# Reshaping a minibinder for a WXG100 family protein

The target is a WXG100 family type VII secretion target from Streptosporangiaceae, possibly one domain of it: MSGPQDQVLIDWKSIRELAVLFDRLGDDVVRRKRAATSLGSAAGLVGGDEEGRAFAEWYTDGFDSLTGAMTRIAEKNFTWAGDLRDFDKLWDHLEHKIISTLPEIPDIPAPPIPQAPPRGVGA

The starting design is a 91-residue minibinder: DDDLDDDFKEFKKAAKKFVEGAAKHSKNPPLKKLLKSIVKLLKSKDFSPAELKEQVKRVEKLPPGSKLSPSDKIILKFLVNILENLISLSQ

Predicted structure:
């Protein structure tokens, strides 16, 4: 049972938290890829005979495929985070624009006048 | 945008292929058995991250009498990194 009334049409806190989550996931992938970078040359520690060259080719192909996939995953997570922040910023700007154009003074109808208030105050 | 799900599937597929190759390469029977168990987990569409984490711990704690070749040690360092990344991405 909810005590406070929920009148928010858009949950901005959840959007910002989701953006943080995507950034964190991307950062984790980058960190693990960085930790693996020195292992990319490990195939050079195997002998130069045919078996060693076959192993090195297999290892290098696997390393490149896996680190490439890690890069794409990280980039996509960062893109999601950025897009969510851009959406949040745009909506905040629109909200400010709408609030700033609302009338501040109670609108009591004046007698019908077809034009804006006269300059120099006639009357 | 479902490109991220495709990238994850590609990563999982590449990880499975790498572990399969590592299992074929290894001449250490306990390590070979563990790697085959990991391949079986990765074949499941909905593998359990908790089960995979347990298998990674078993790889890290192989019995002290195990004789690992220099290439096996290099493979294991990289493989543990990859599997931990896969676990993290699936949580």
């Amino acid at each position: 049972m909810s005590g406070p009334q929920d009148q928010v049409l858009i949950d901005w806190k959840s959007i910002r938290e989701l953006a943080v989550l995507f950034d964190r996931l991307g950062d984790d992938v980058v960190r693990r890829k960085r930790a693996a970078t020195s292992l990319g040359s490990a195939a050079g520690l195997v002998g130069g005979d045919e078996e060693g060259r076959a192993f090195a080719e297999w290892y290098t192909d696997g390393f490149d495929s896996l680190t490439g996939a890690m890069t794409r995953i990280a980039e996509k997570n960062f893109t999601w985070a950025g897009d969510l922040r851009d959406f949040d910023k745009l909506w905040d700007h629109l909200e400010h624009k709408i609030i700033s154009t609302l009338p501040e003074i109670p609108d009591i109808p004046a007698p019908p006048i077809p034009q804006a208030p006269p300059r120099g105050v006639g009357a | 945008d479902d490109d991220l799900d495709d990238d994850f599937k590609e990563f999982k597929k590449a990880a499975k292929k790498f572990v399969e190759g590592a299992a074929k390469h290894s001449k250490n029977p306990p390590l070979k058995k563990l790697l085959k168990s990991i391949v079986k987990l990765l074949k499941s569409k909905d593998f359990s991250p908790a089960e995979l984490k347990e298998q990674v711990k078993r790889v890290e704690k192989l019995p002290p009498g195990s004789k690992l070749s220099p290439s096996d040690k290099i493979i294991l360092k990289f493989l543990v990194n990859i599997l931990e990344n896969l676990i993290s991405l699936s949580q």

The site is a largely hydrophobic, helical surface. Target residues Phe55, Trp58 and Tyr59 form an aromatic patch, Leu66, Met70 and Ile73 continue it, and Arg32 sits alongside. The binder meets this surface with its first and fourth helices.

Every structure and binding effect here comes from a computer model's judgment of the interface, with nothing measured. Each step mutates the incumbent, the best design so far. Mutated residues are always the binder's, and the residues they touch are the target's.

1. Ala15, in helix 1, grazes target Leu66, while Leu89, in helix 4, rests on Val29 and Ile73. Do A15L and L89V reduce the binder's predicted affinity? Yes, it falls sharply, and the starting design stays. Leu15 presses on Leu66, but Val89 no longer reaches Ile73, and binder Asn81 loses its hydrogen bond to the backbone of target Arg32. Crowding at one position or lost reach at the other could be responsible.

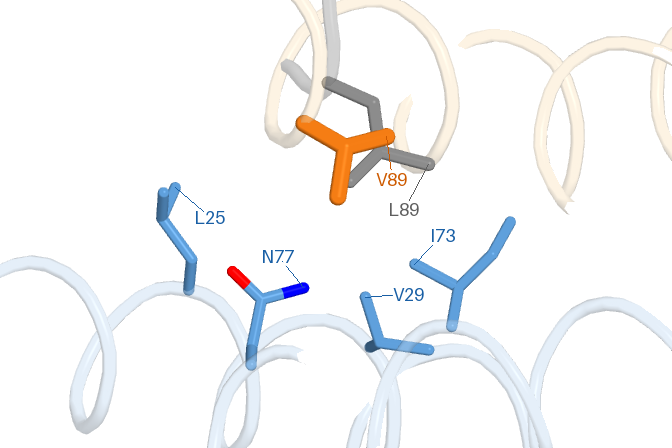
L89V near target Leu25, Val29, Ile73 and Asn77, with the old side chain gray, the new one orange and the target's residues blue. Dashes in these pictures mark polar contacts in a single prediction; the description keeps to bonds found in a majority of the models.

2. Asp1 touches target Trp80, Leu4 meets Phe22, Ile73 and Asn77, Phe11 covers Leu66, Ala69, Met70 and Ile73, and Ile74 contacts Ala42 and Tyr59. True or false: D1G, L4Y, F11Q and I74M change predicted binding very little. False; it deteriorates badly, and the model cannot place the binder reliably. Polar glutamine on a greasy surface is a plausible cause, though the mutations cannot be separated.

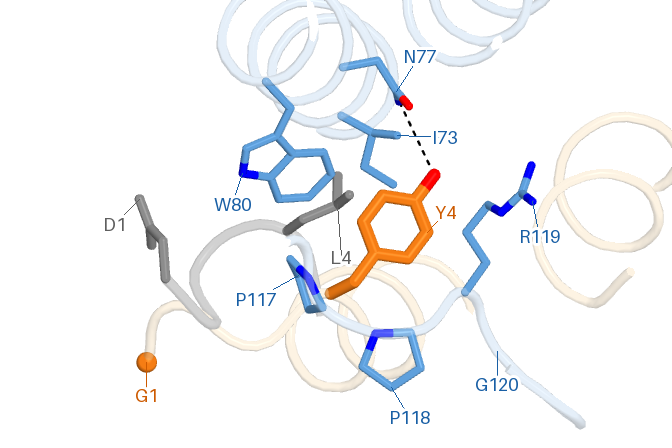
L4Y and D1G near target Ile73, Asn77, Trp80 and Pro117.

3. Early in helix 1, Leu4 lies against target Phe22, Ile73 and Asn77, and Phe8 brushes Ile73. Are L4V and F8Y harmful or helpful to the modelled complex? Helpful, and this variant becomes the incumbent. Val4 now contacts Trp80 and Pro117, while Tyr8 still only skims Ile73. The shorter valine may let this end of the helix settle better, but the tyrosine could contribute too.

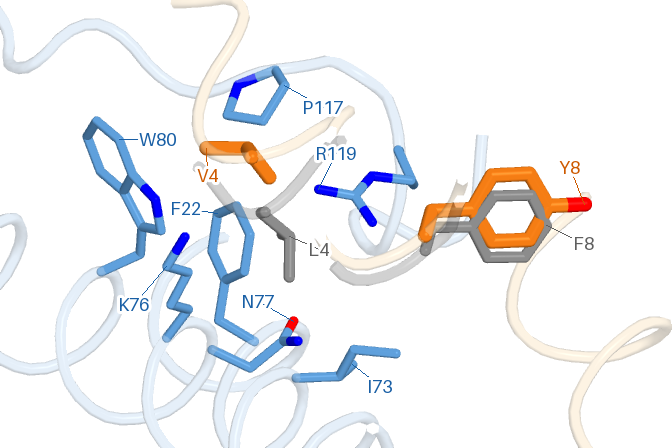
L4V and F8Y among target Phe22, Ile73, Asn77, Trp80 and Pro117.

4. Val4 touches target Trp80 and Pro117, Phe18 nestles against Trp58, Tyr59 and Leu66, Glu84 grazes Arg32, and Ser88 grazes Leu25 and Arg32. In the model, do V4L, F18L, E84K and S88N tighten or loosen the complex? They loosen it greatly, leaving no dependable arrangement, and are dropped. Leu4 was tolerated in the starting design, so likelier causes are the missing ring at 18 or a positive lysine beside Arg32.

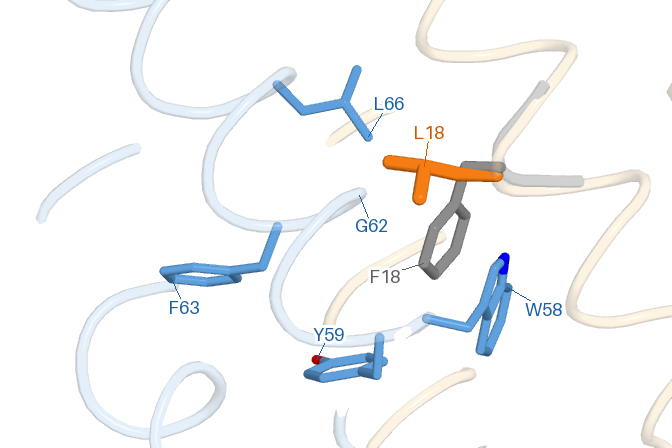
F18L, laid onto the incumbent's pose, with target Trp58, Tyr59, Phe63 and Leu66.

5. Ala15 lightly touches target Leu66, and Asn81, in helix 4, lies along Arg32 and hydrogen-bonds to its backbone. Do A15K and N81D lower the expected affinity? Yes, steeply, and the binder's position becomes uncertain. Aspartate might seem a natural partner for arginine, but it cannot donate a hydrogen bond as asparagine does. Lysine also brings bulk and charge close to a hydrophobic residue, so either mutation could be at fault.

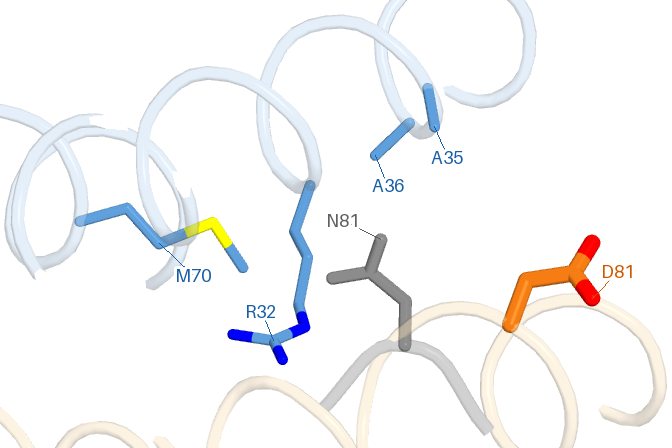
N81D, laid onto the incumbent's pose, beside target Arg32, Ala35, Ala36 and Met70.

6. Tyr8 skims target Ile73, and Leu89 now sits on Leu25 and Ile73. True or false: Y8F and L89T leave predicted binding about the same. False; it is far worse, with no trustworthy docking. Phe8 merely restores the original residue, so suspicion falls on threonine, which is shorter and more polar than leucine. That would agree with step 1, where position 89 was also shortened.

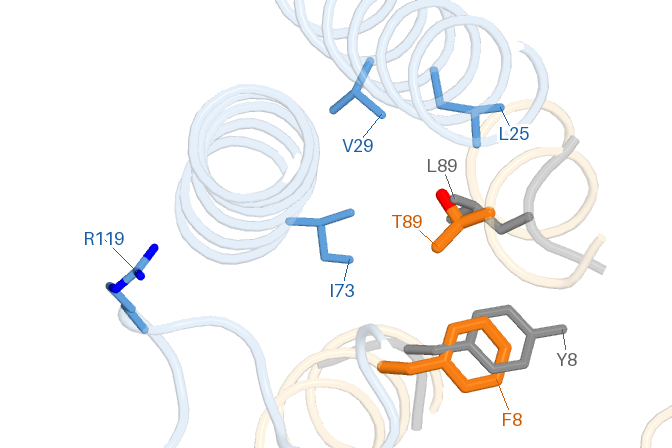
L89T and Y8F near target Leu25, Val29, Ile73 and Arg119.

7. Asp1, Asp5 and Ala15 make glancing contact with target Gln115, Pro117 and Leu66 respectively, and Asn85 leans on Arg32. Are D1S, D5I, A15W and N85W harmful or helpful in the prediction? Very harmful, so the incumbent stands. Trp15 reaches Leu66, and Trp85 spreads over Val29, Arg32, Met70 and Ile73. However, binder Phe11 loses target Ile73, and binder Ile82 loses Leu66. The big rings may gain their contacts by displacing useful packing.

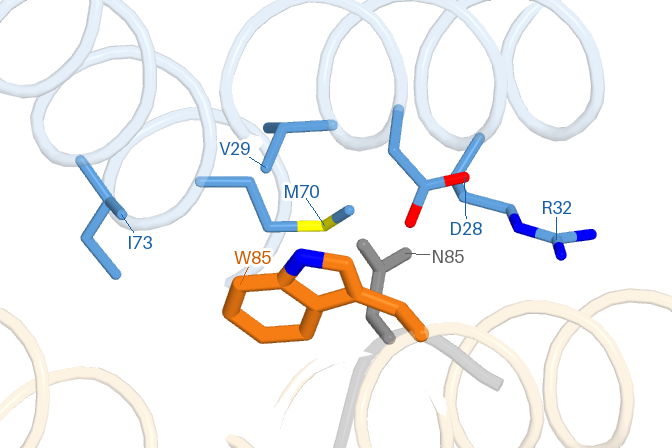
N85W with target Asp28, Val29, Arg32, Met70 and Ile73.

8. Phe11, in helix 1, spans target Leu66, Ala69, Met70 and Ile73. Does F11H tighten or loosen the modelled complex? It loosens it severely. His11 keeps only Ile73, and binder Asn81 loses its hydrogen bond to the target. As the sole mutation, it makes a clear case: this patch appears to need a large nonpolar side chain, and a smaller, polar ring is a poor substitute.

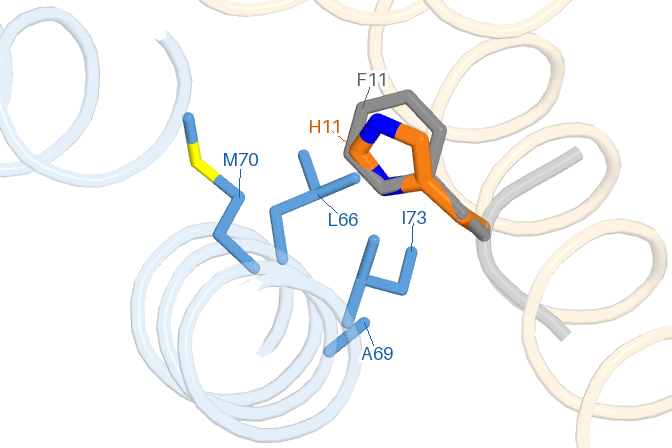
F11H facing target Leu66, Ala69, Met70 and Ile73.

9. Ala15 sits just within reach of target Leu66. Does A15V by itself reduce predicted affinity? Yes, by a wide margin. Val15 makes firmer contact with Leu66, but binder Asp7 loses its salt bridge to target Lys76. The contacts alone do not fully explain so large a drop. Branched valine suits a helix less well than alanine, and extra bulk here may nudge helix 1 out of place.

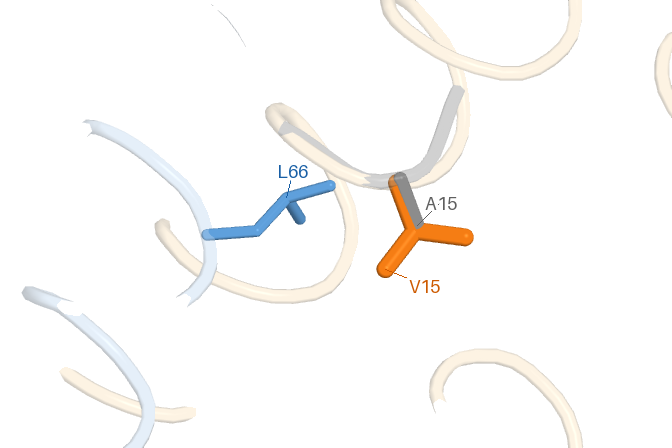
A15V next to target Leu66.

10. Phe11 covers target Leu66, Ala69, Met70 and Ile73, and Ala22, farther along helix 1, touches Trp58. True or false: F11V and A22G make little difference to computed binding. False; it worsens drastically, and no convincing complex emerges. Valine is hydrophobic but probably too small to replace the ring. Glycine removes the methyl group facing Trp58 and may also destabilize the helix.

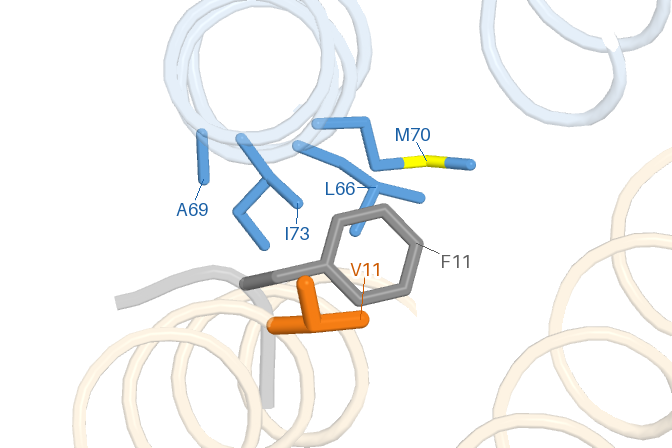
F11V opposite target Leu66, Ala69, Met70 and Ile73.

11. Phe11 lies on the patch around target Met70, Ala22 on Trp58, and Asn81 on Arg32. Phe78, in helix 4, is surrounded by Ala36, Leu39, Tyr59, Phe63 and Leu66. Do F11K, A22L, F78I and N81A harm or help the predicted complex? They harm it greatly, and the model settles on no clear placement. Losing two well-packed rings probably strips the hydrophobic core, although the cost of F78I itself remains unknown.

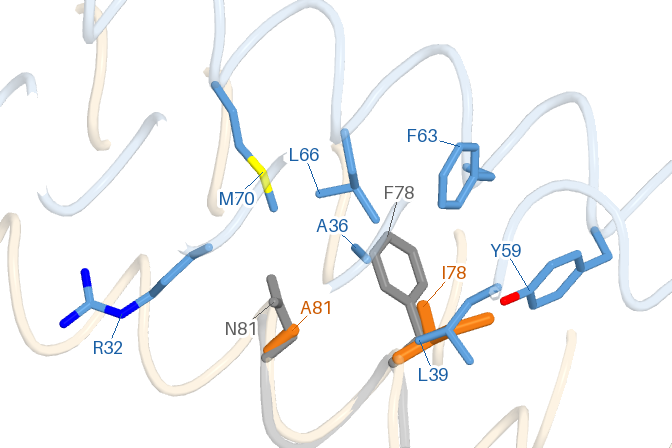
F78I and N81A, laid onto the incumbent's pose, with target Arg32, Leu39, Tyr59, Phe63 and Leu66.

12. Ile74, near the start of helix 4, contacts target Ala42, Leu45 and Tyr59. In the model, does I74L tighten or loosen the complex? It tightens it, giving a new incumbent. Leu74 keeps all three partners and adds Leu39, while binder Pro70 comes to rest on target Leu45. Leucine is the same size as isoleucine but branches farther from the backbone, which seems to fit this target loop better.

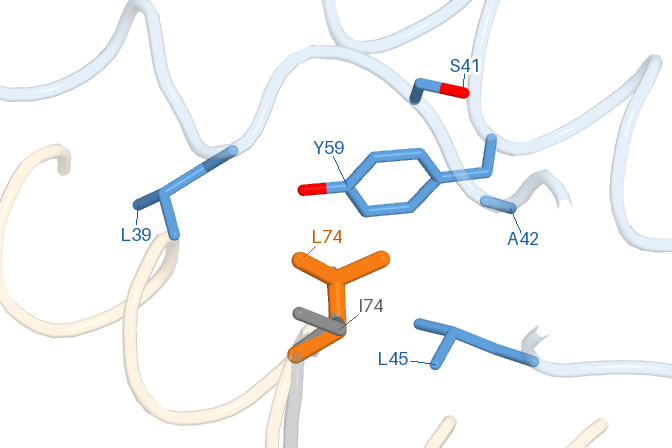
I74L among target Leu39, Ser41, Ala42, Leu45 and Tyr59.

13. Ser44, in a binder loop, has no lasting contact with the target, and Ile82, in helix 4, touches Leu66. Do S44R and I82V weaken predicted affinity? No, it seems steady, and the incumbent is kept. Arg44 also stays clear of the target, and Val82 still reaches Leu66. Position 82 can apparently spare a carbon while keeping its hydrophobic contact.

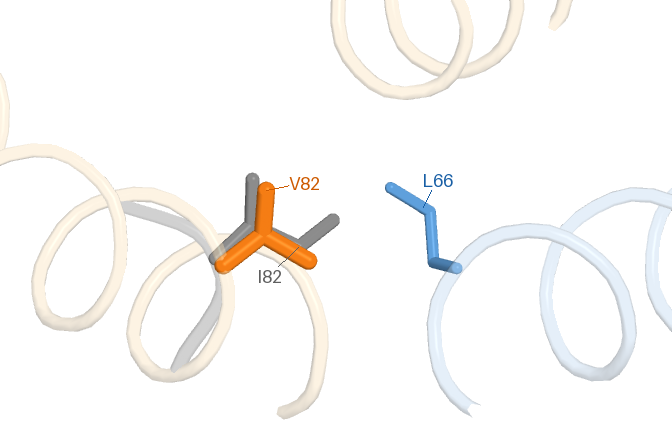
I82V beside target Leu66.

14. Ala15 grazes target Leu66, Pro70 rests on Leu45, Asn81 hydrogen-bonds to the backbone of Arg32, and Ser90 has no steady partner. True or false: A15M, P70V, N81E and S90L hardly alter modelled binding. False; it declines sharply. Glu81 forms a salt bridge with Arg32 and touches Ala35 and Ala36, but Val70 and binder Leu74 both slip from target Leu45. That loss, or another enlargement at position 15, may outweigh the charge pairing.

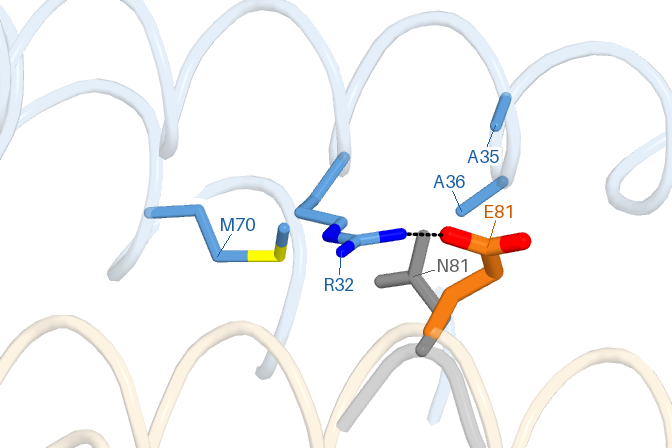
N81E with target Arg32, Ala35, Ala36 and Met70.

15. His25, late in helix 1, lies against target Phe55, while Asp46, in a loop, makes no consistent contact. Are H25R and D46S harmful or helpful to predicted binding? Neither; they are roughly neutral and are not carried forward. Arg25 leans on Trp58 instead of Phe55, and Ser46 remains uninvolved. Trading one aromatic partner for another may be an even exchange.

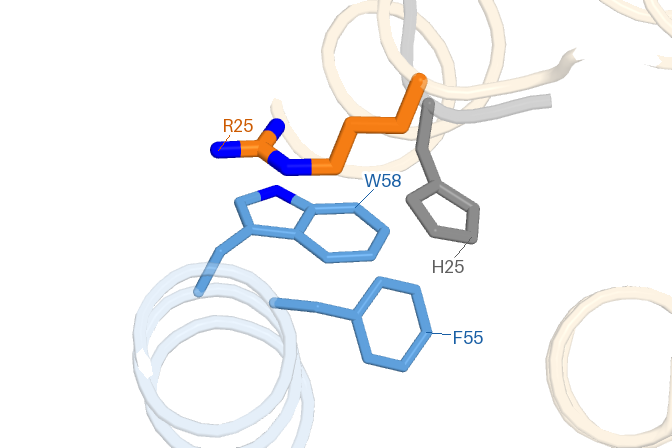
H25R near target Phe55 and Trp58.

16. Asp1 touches target Trp80, Lys9 has no steady partner, Ala14 meets Leu66, and Asn81 holds the backbone of Arg32. Do D1N, K9N, A14L and N81I tighten or loosen the computed complex? They tighten it, and the variant takes over. Asn1 and Asn9 contribute little contact, but Leu14 covers Ser65 and Leu66, and Ile81 fits against Arg32, Ala35 and Ala36. Binder Asn85 now hydrogen-bonds to target Arg32. Added nonpolar packing probably explains the gain, though no single mutation can claim it.

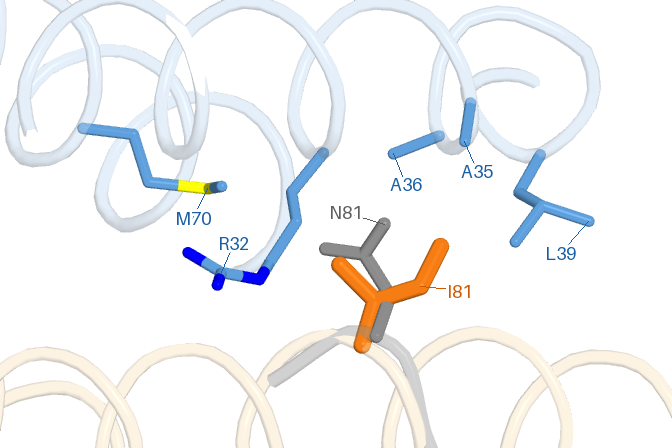
N81I with target Arg32, Ala35, Ala36, Leu39 and Met70.

The best design overall carries D1N, L4V, F8Y, K9N, A14L, I74L and N81I, and is predicted to bind far better than the start, with a confidently modelled interface: NDDVDDDYNEFKKLAKKFVEGAAKHSKNPPLKKLLKSIVKLLKSKDFSPAELKEQVKRVEKLPPGSKLSPSDKLILKFLVIILENLISLSQ

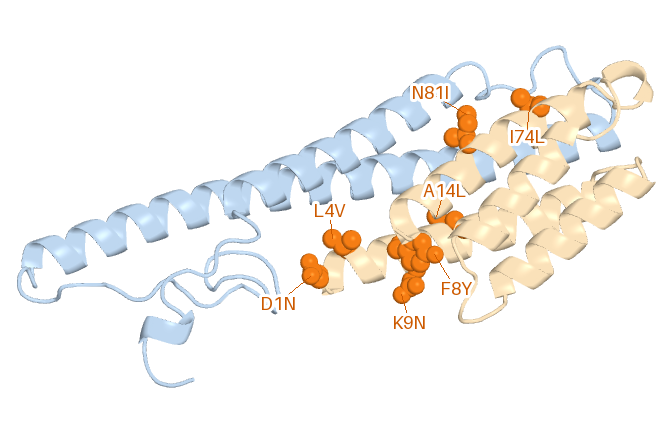
The whole final complex, with the target pale blue, the binder pale orange and side chains that differ from the start as orange spheres.

What does this target want? The predictions favor a hydrophobic core built on three binder phenylalanines: Phe11 on target Leu66, Met70 and Ile73, Phe18 on Trp58 and Tyr59, and Phe78 between Leu39, Phe63 and Leu66. The evidence is most direct for Phe11, since the other two changed only alongside other mutations.

Around that core, they favor well-fitted aliphatic side chains in the binder. Leu74 has the clearest support, Leu89 appears to need its full length, and Val4, Leu14 and Ile81 each arrived in an improved combination. At the margins of the final model, binder Asp7 pairs with target Lys76, and binder Asn85 and Ser88 hydrogen-bond to target Arg32. Binder positions 25 and 82 tolerate the swaps tried.

The predictions argue against smaller or polar residues at binder position 11 and against enlarging Ala15, where every replacement came with a large loss. Acidic residues at 81 appeared only in much poorer variants. A new contact or salt bridge seems to be worth little if the surrounding packing suffers.